Minibinder design against an AraC family transcriptional regulator

The target was an AraC family transcriptional regulator from Eubacteriales, possibly a single domain of the full protein. The site was mostly helical, with a hydrophobic surface bordered by acidic residues on one side and basic residues on the other.

Target sequence: MSLNFAHPRDPVHRQRVLDGESTIDRYLSHQFKTYTGMPLIQFIIKKRLTAARNMIRSGMPAMDACMLCGFNDYSNFHKAFKKEFGKSPKEFRKI

Starting binder, 65 residues: SFREELKSIVFGNSDEEAIKKLTELIKKTKGKDKREVIIILAAVVMGPFLSEKEILDKAKELIAQ

The two are predicted to dock like this:
Amino acid sequence: MSLNFAHPRDPVHRQRVLDGESTIDRYLSHQFKTYTGMPLIQFIIKKRLTAARNMIRSGMPAMDACMLCGFNDYSNFHKAFKKEFGKSPKEFRKI
Amino acid sequence: SFREELKSIVFGNSDEEAIKKLTELIKKTKGKDKREVIIILAAVVMGPFLSEKEILDKAKELIAQ
């Protein structure tokens, strides 16, 4: 699943982090989990799935909501969405 | 506990209310715990829009102030 919000450089998830910033990033991510009980990346995914659900409920096609919320693989979006909400994106669309 | 309070704020409220409470909590929090509130606030504000890397970069910027 793509974890980055959509941008021209998001198709390539290359990490060239080679110094102390990588260590600081891991520390802060760990502290987020320690204080909230949820890994930061999972929290981000959950927030994006919730935004997509709201868009779909208001009538947006599921593919469009998927793209706007930064998912670049509909199959992974569908799987994550169903895991989070118990139903497929199609089942939330009013129209 | 402080951790239980943070969990309640983040997961027990709308995003708007959580942001308000975290902003107030930052004013009352010092040192290491303040840094943790800052990263959580950044994640709540930016999580729908930015990557994990971008959120961490912003949190580091805010902590350095």

All structures and outcomes here came from prediction, not measurement, and real binding may differ. Each trial changed the best design so far, called the template, and was compared with it.

Trial 1. The binder received glutamate in place of Asp15, leucine in place of Glu52 and glutamine in place of Glu54. Asp15 had formed a salt bridge with target Lys47, Glu52 had hydrogen-bonded to target Ser29 and lain against Leu40, Ile41 and Ile44, and Glu54 had made no stable contact. The variant underperformed badly in silico and was dropped. It could not be placed reliably on the target, and no single change could be blamed.

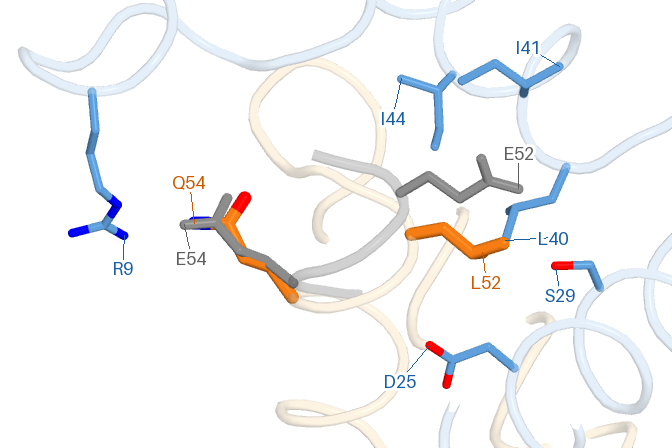
Leucine and glutamine in place of Glu52 and Glu54, overlaid on the template's pose near target Ser29, Leu40, Ile41 and Ile44, with old side chains gray, new ones orange and target residues blue. Throughout, dashed lines are the polar contacts of just the one model drawn; a bond that most other predictions lack is treated as absent in the text.

Trial 2. Alanine went in place of Asp15, valine in place of Glu36 and tyrosine in place of Pro48. Asp15 and Pro48 had both met target Lys47, while Glu36 had touched target Gln31 and Tyr35. The set was predicted to be severely damaging, with no dependable binding mode. Losing the salt bridge or the proline's rigidity may have contributed.

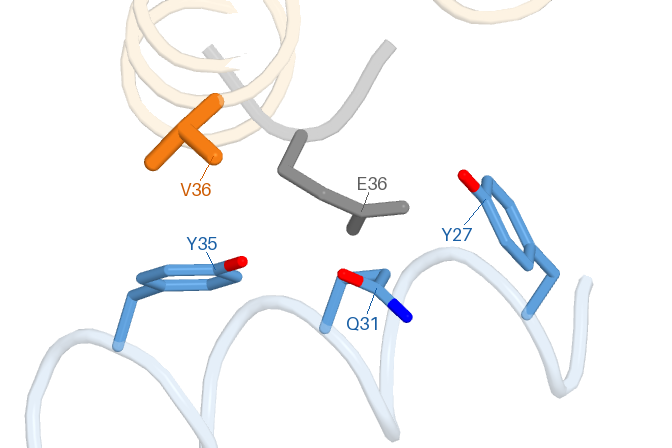
Valine in place of Glu36, with target Tyr27, Gln31 and Tyr35.

Trial 3. This trial put methionine in place of Arg3, tyrosine in place of Lys7 and asparagine in place of Ser51. Arg3 had rested on target Tyr35 and Lys7 on target Thr36, while Ser51 had grazed target Ile44 and Arg48. Together the changes were expected to enhance affinity greatly, and the variant became the template. The binder shifted, bringing Met3 onto target Thr36 and Tyr7 onto Met38 and Phe43, with Asn51 still peripheral. Binder Phe11 left target Thr36 and Met38 for Lys46 and Lys47, binder Val10 also reached Lys47, and binder Leu6 lost Tyr35. Uncharged side chains plausibly suited this largely nonpolar patch better, although no change was tested alone.

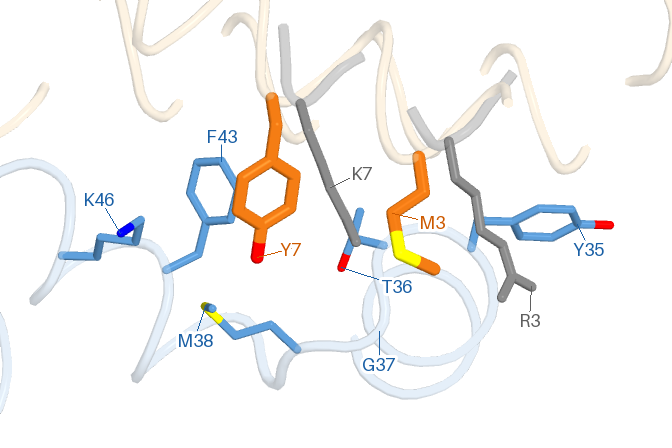
Tyrosine and methionine in place of Lys7 and Arg3, with the old binder overlaid on the new pose, near target Tyr35, Thr36, Met38 and Phe43.

Trial 4. Phenylalanine was tried in place of Leu41, which had contacted target Phe32 and Phe43. It was predicted to be tolerated, without real gain, so leucine stayed. The ring kept those partners and added target Thr36, and binder Val44 picked up Phe43. This aromatic patch apparently accepted either hydrophobic side chain.

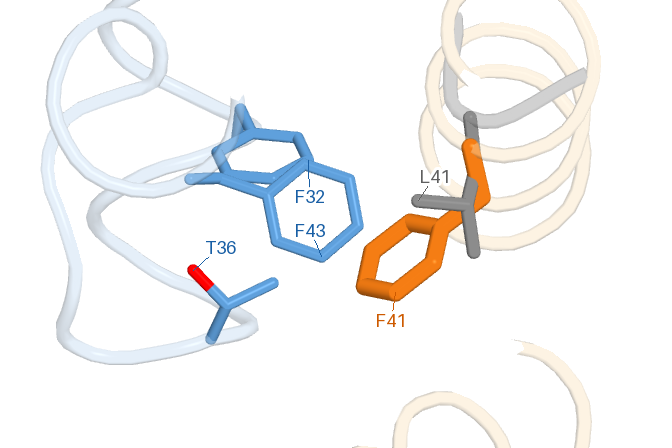
Phenylalanine in place of Leu41, with target Phe32, Thr36 and Phe43.

Trial 5. Glycine stood in place of Lys53, which had formed salt bridges with target Glu21 and Asp25. The change was expected to reduce affinity sharply, and the position of the binder became uncertain. Glycine removed a positive charge facing an acidic patch and probably also destabilized the binder's fourth helix.

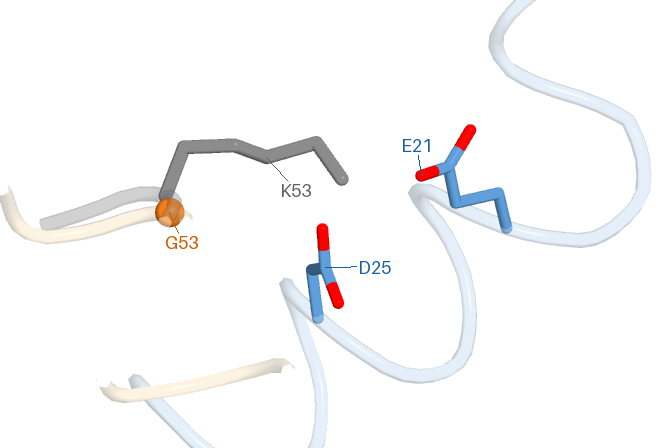
Glycine in place of Lys53, overlaid on the template's pose, with target Glu21 and Asp25.

Trial 6. The changes were asparagine in place of Met3, glutamine in place of Asp15 and tryptophan in place of Ile63. The old residues had touched target Thr36, Lys47 and Leu28, respectively. In silico, the variant underperformed by a wide margin and gave no trustworthy complex. Reduced hydrophobicity at 3, lost charge at 15 and added bulk at 63 were all possible causes.

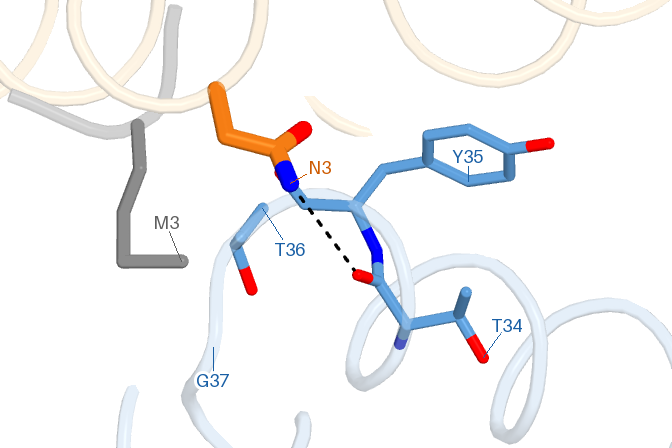
Asparagine in place of Met3, with target Tyr35, Thr36 and Gly37.

Trial 7. Methionine was set in place of Phe2, a neighbor of target Tyr35. Predicted affinity was essentially unchanged, and the template was retained. Met2 still met Tyr35, though binder Tyr7 lost target Phe43. An aromatic ring seemed unnecessary at this end of the first helix.

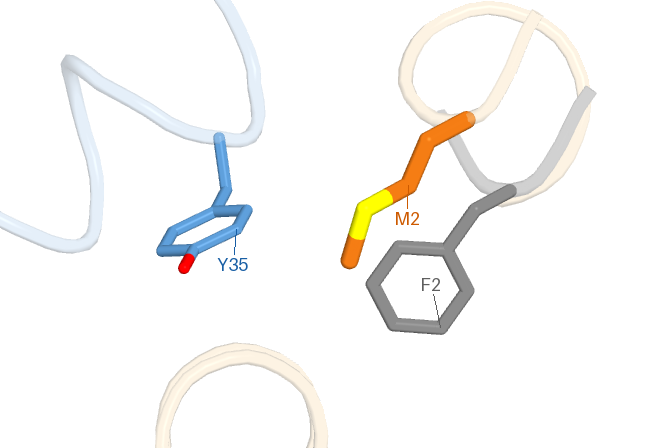
Methionine in place of Phe2, with target Tyr35.

Trial 8. The binder carried histidine in place of Leu56, which had nestled against target Asp25, Leu28 and Leu40. This was predicted to be highly damaging. No convincing pose emerged, probably because a flat, polar ring fitted poorly against the target's leucines.

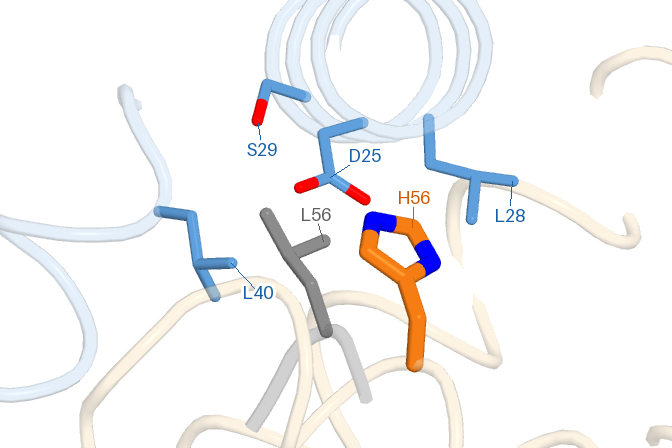
Histidine in place of Leu56, overlaid on the template's pose, with target Asp25, Leu28 and Leu40.

Trial 9. Valine went in place of Phe11, whose ring had lain across target Phe43, Lys46 and Lys47. A large reduction in affinity was expected, and the complex could not be modelled with confidence. Valine was likely too short to cover the target's ring and the nonpolar stems of its lysines, and it also favors helices less.

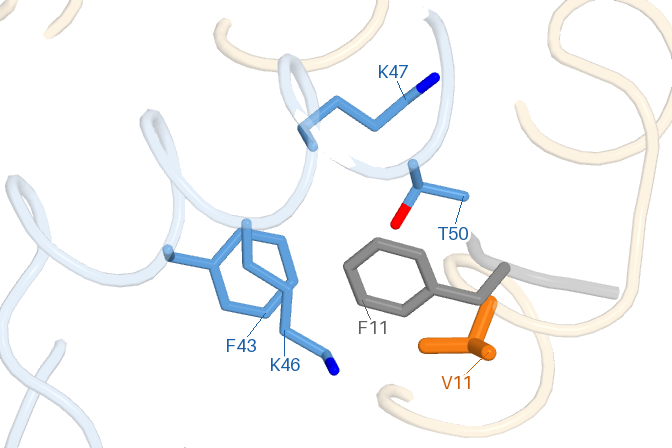
Valine in place of Phe11, overlaid on the template's pose, with target Phe43, Lys46 and Lys47.

Trial 10. Leucine in place of Glu52 was now tested alone. In this template the glutamate had touched target Leu40, Ile41 and Ile44. The variant fell far short of the template in silico and had no reliable pose. The contacts did not explain this, since those hydrophobic neighbors might have been expected to suit leucine.

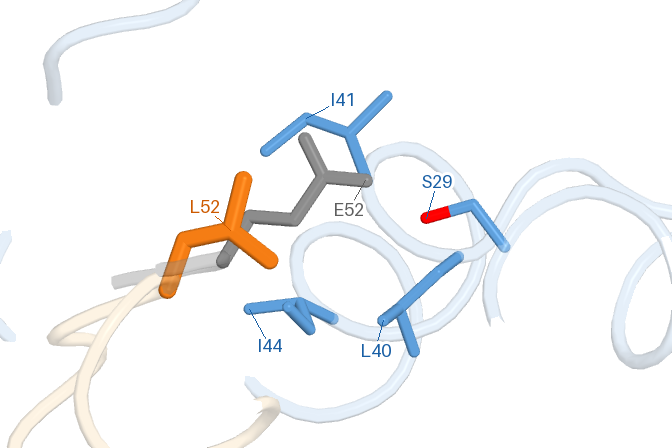
Leucine in place of Glu52, overlaid on the template's pose, with target Ser29, Leu40, Ile41 and Ile44.

Trial 11. Isoleucine was introduced in place of Met3, which had leaned on target Thr36. The change was predicted to be neutral and was not carried forward. Ile3 kept the contact, suggesting that the exact shape of this nonpolar side chain mattered little.

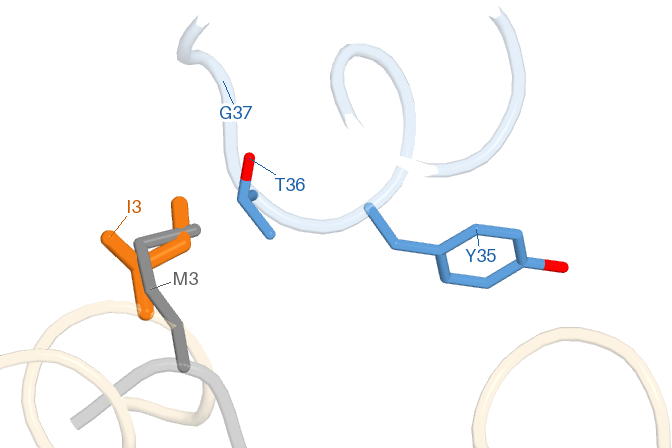
Isoleucine in place of Met3, with target Tyr35, Thr36 and Gly37.

Trial 12. This trial combined phenylalanine in place of Val37, threonine in place of Val44 and aspartate in place of Glu52. Val37 had contacted target Gln31, Phe32 and Tyr35; Val44, target Ile44 and Lys47; and Glu52, target Leu40, Ile41 and Ile44. The variant strongly underperformed in silico. It adopted a different pose, in which Phe37 and Asp52 had no lasting target contact and Thr44 only brushed target Phe43 and Lys47. Extra bulk, added polarity or shorter reach could each have upset the fit.

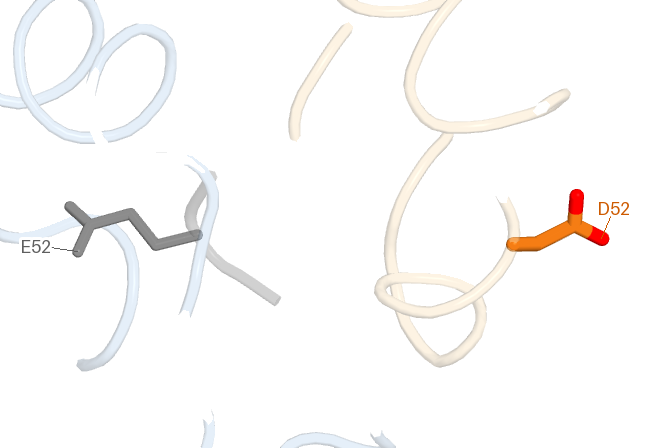
Aspartate in place of Glu52, with the old binder overlaid on the new pose and no target residue near enough to draw.

Trial 13. Glutamate went in place of Val37, lysine in place of Leu41 and leucine in place of Lys60. Val37 and Leu41 had together covered target Gln31, Phe32, Tyr35 and Phe43, while Lys60 had touched target Ile24 and Leu28 and paired with Asp25. Predicted damage was severe, leaving no credible placement. Putting charges against aromatic rings while removing a salt bridge was a plausible cause.

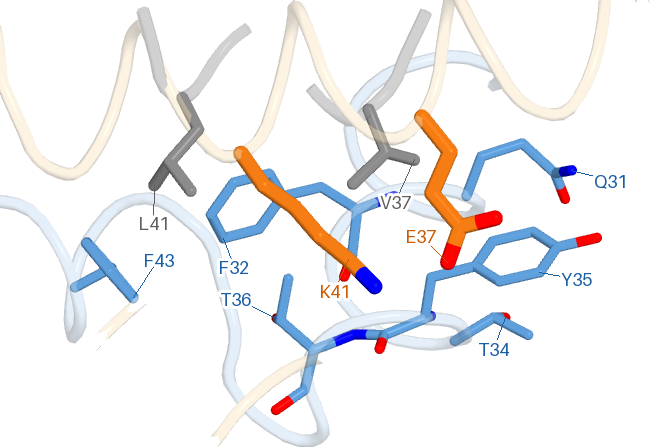
Glutamate and lysine in place of Val37 and Leu41, overlaid on the template's pose, with target Gln31, Phe32, Tyr35 and Phe43.

Trial 14. The variant had glutamine in place of Val44, isoleucine in place of Leu50 and tyrosine in place of Lys53. Val44 had met target Ile44 and Lys47, Leu50 had made a backbone hydrogen bond to target Arg48, and Lys53 had paired with target Glu21 and Asp25. Affinity was expected to drop steeply, and the binding mode was unresolved. As in trial 5, the charge at 53 was gone, though the other changes may also have mattered.

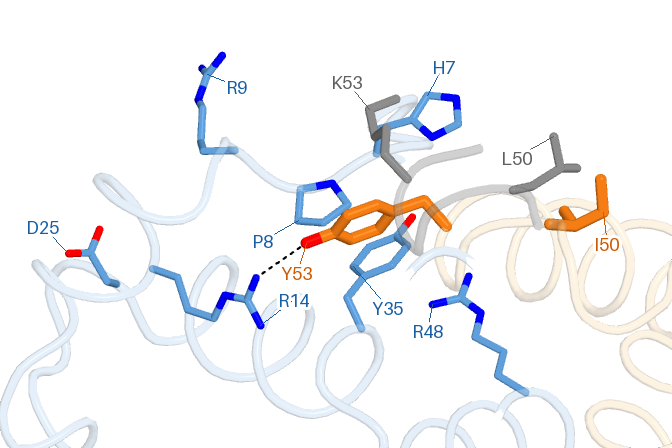
Tyrosine and isoleucine in place of Lys53 and Leu50, with target residues including Asp25, Tyr35 and Arg48.

Trial 15. Glutamine was used in place of Asn51, with arginine in place of both Glu52 and Lys60. Asn51 had skimmed target Ile44 and Arg48, Glu52 had lain on target Leu40, Ile41 and Ile44, and Lys60 had met target Ile24, Leu28 and Asp25. The combination was predicted to be very damaging and yielded no dependable pose. The charge reversal at 52 was the least conservative change, but it was not isolated.

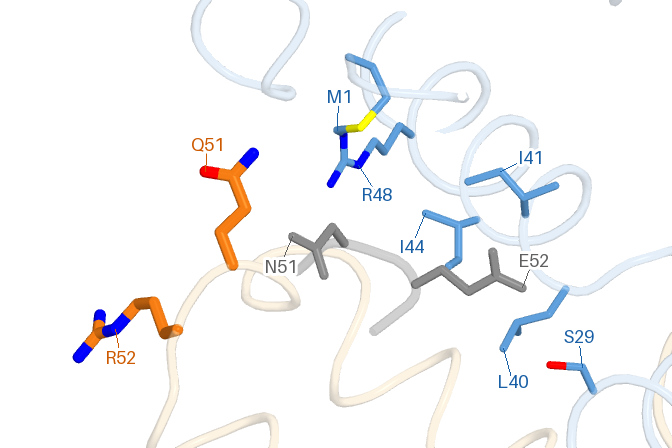
Arginine and glutamine in place of Glu52 and Asn51, overlaid on the template's pose, with target Leu40, Ile41, Ile44 and Arg48.

Trial 16. Leucine was tried in place of Phe49, a loop residue that had touched target Cys69 and made a backbone hydrogen bond to target Arg48. The variant outperformed the template in silico and replaced it. Leu49 kept both interactions, while binder Leu56 lost target Leu28. The smaller side chain may have fitted more easily, but the contacts did not account for the gain.

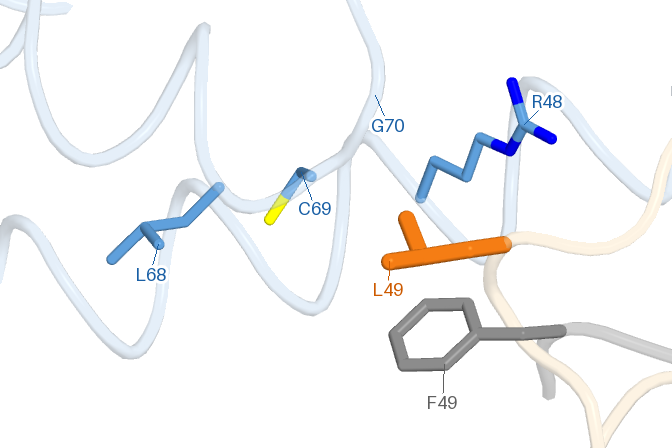
Leucine in place of Phe49, with target Arg48, Leu68, Cys69 and Gly70.

Trial 17. The fourth helix received valine in place of Ile55, serine in place of Ile63 and leucine in place of Ala64. Ile55 had contacted target Leu40 and Ile63 target Leu28, while Ala64 had no consistent partner. The changes were expected to reduce affinity greatly, and no reliable complex was obtained. Shortening the isoleucines may have thinned the hydrophobic cover over the target's leucines.

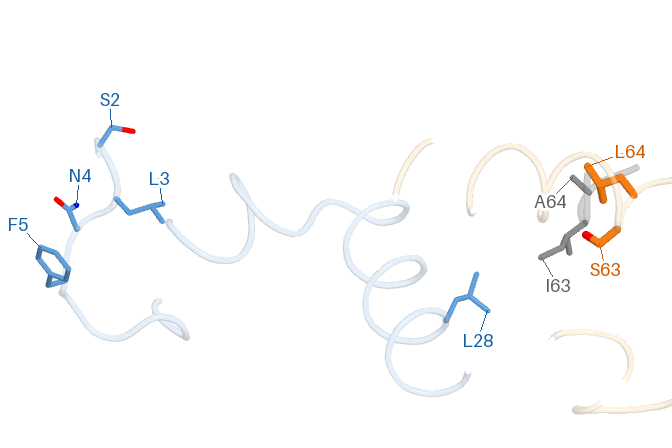
Serine and leucine in place of Ile63 and Ala64, with target Leu3, Phe5 and Leu28.

Trial 18. Lysine went in place of Val45, which had only lightly touched target Lys47. The variant underperformed heavily in silico, with its pose left uncertain. The new charge may have repelled Lys47 or disturbed the binder's own packing.

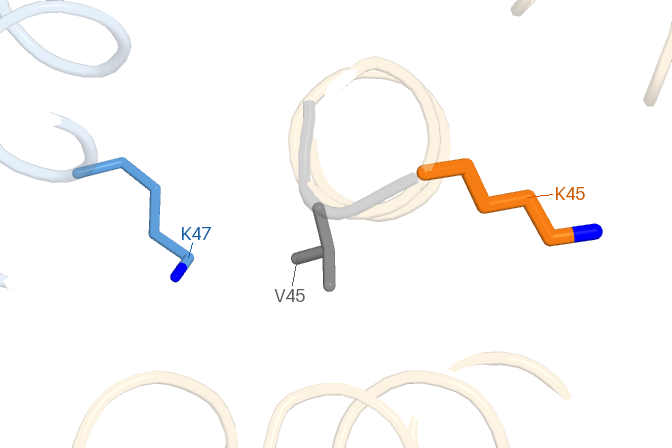
Lysine in place of Val45, overlaid on the template's pose, with target Lys47.

The best design came from trial 16 and carried Met3, Tyr7, Asn51 and Leu49. It far outperformed the starting binder in silico and had a confidently predicted interface, in which Tyr7 also hydrogen-bonded to the backbone of target Thr36.

Final binder: SFMEELYSIVFGNSDEEAIKKLTELIKKTKGKDKREVIIILAAVVMGPLLNEKEILDKAKELIAQ

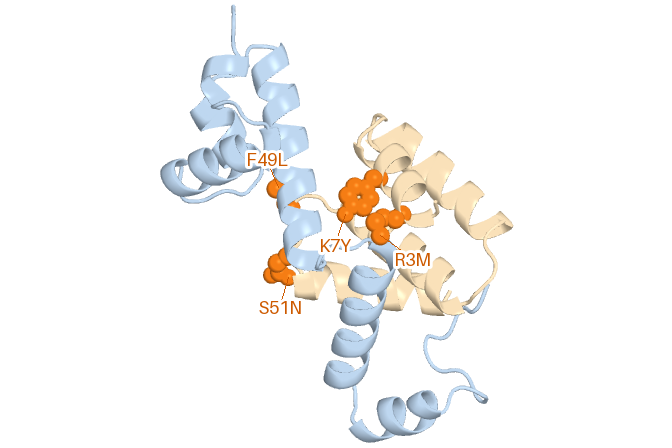
The final complex, with the target pale blue, the binder pale orange and side chains that differ from the start as orange spheres.

Overall, the predictions favored hydrophobic cover across the middle of the site. Binder Val37, Ile40, Leu41 and Val44 spanned target Phe32, Phe43 and their neighbors, while binder Ile55, Leu56 and Ile63 covered target Leu28 and Leu40. The first helix fared best with aromatic residues at 7 and 11 beside target Phe43 and Lys46, and positions 2, 3 and 41 each accepted another nonpolar side chain. In the binder's loop, leucine was preferred to phenylalanine at 49, and the backbone at 48 to 50 hydrogen-bonded to target Arg48.

At the edges, the favored designs kept complementary charges: binder Lys53 and Lys60 faced target Glu21 and Asp25, and binder Asp15 faced target Lys47, although 15 and 60 were never changed alone. Every variant that replaced binder Glu52 scored far worse, despite its hydrophobic surroundings. The clearest changes to avoid, each predicted to be damaging alone, were valine at 11, lysine at 45, leucine at 52, glycine at 53 and histidine at 56.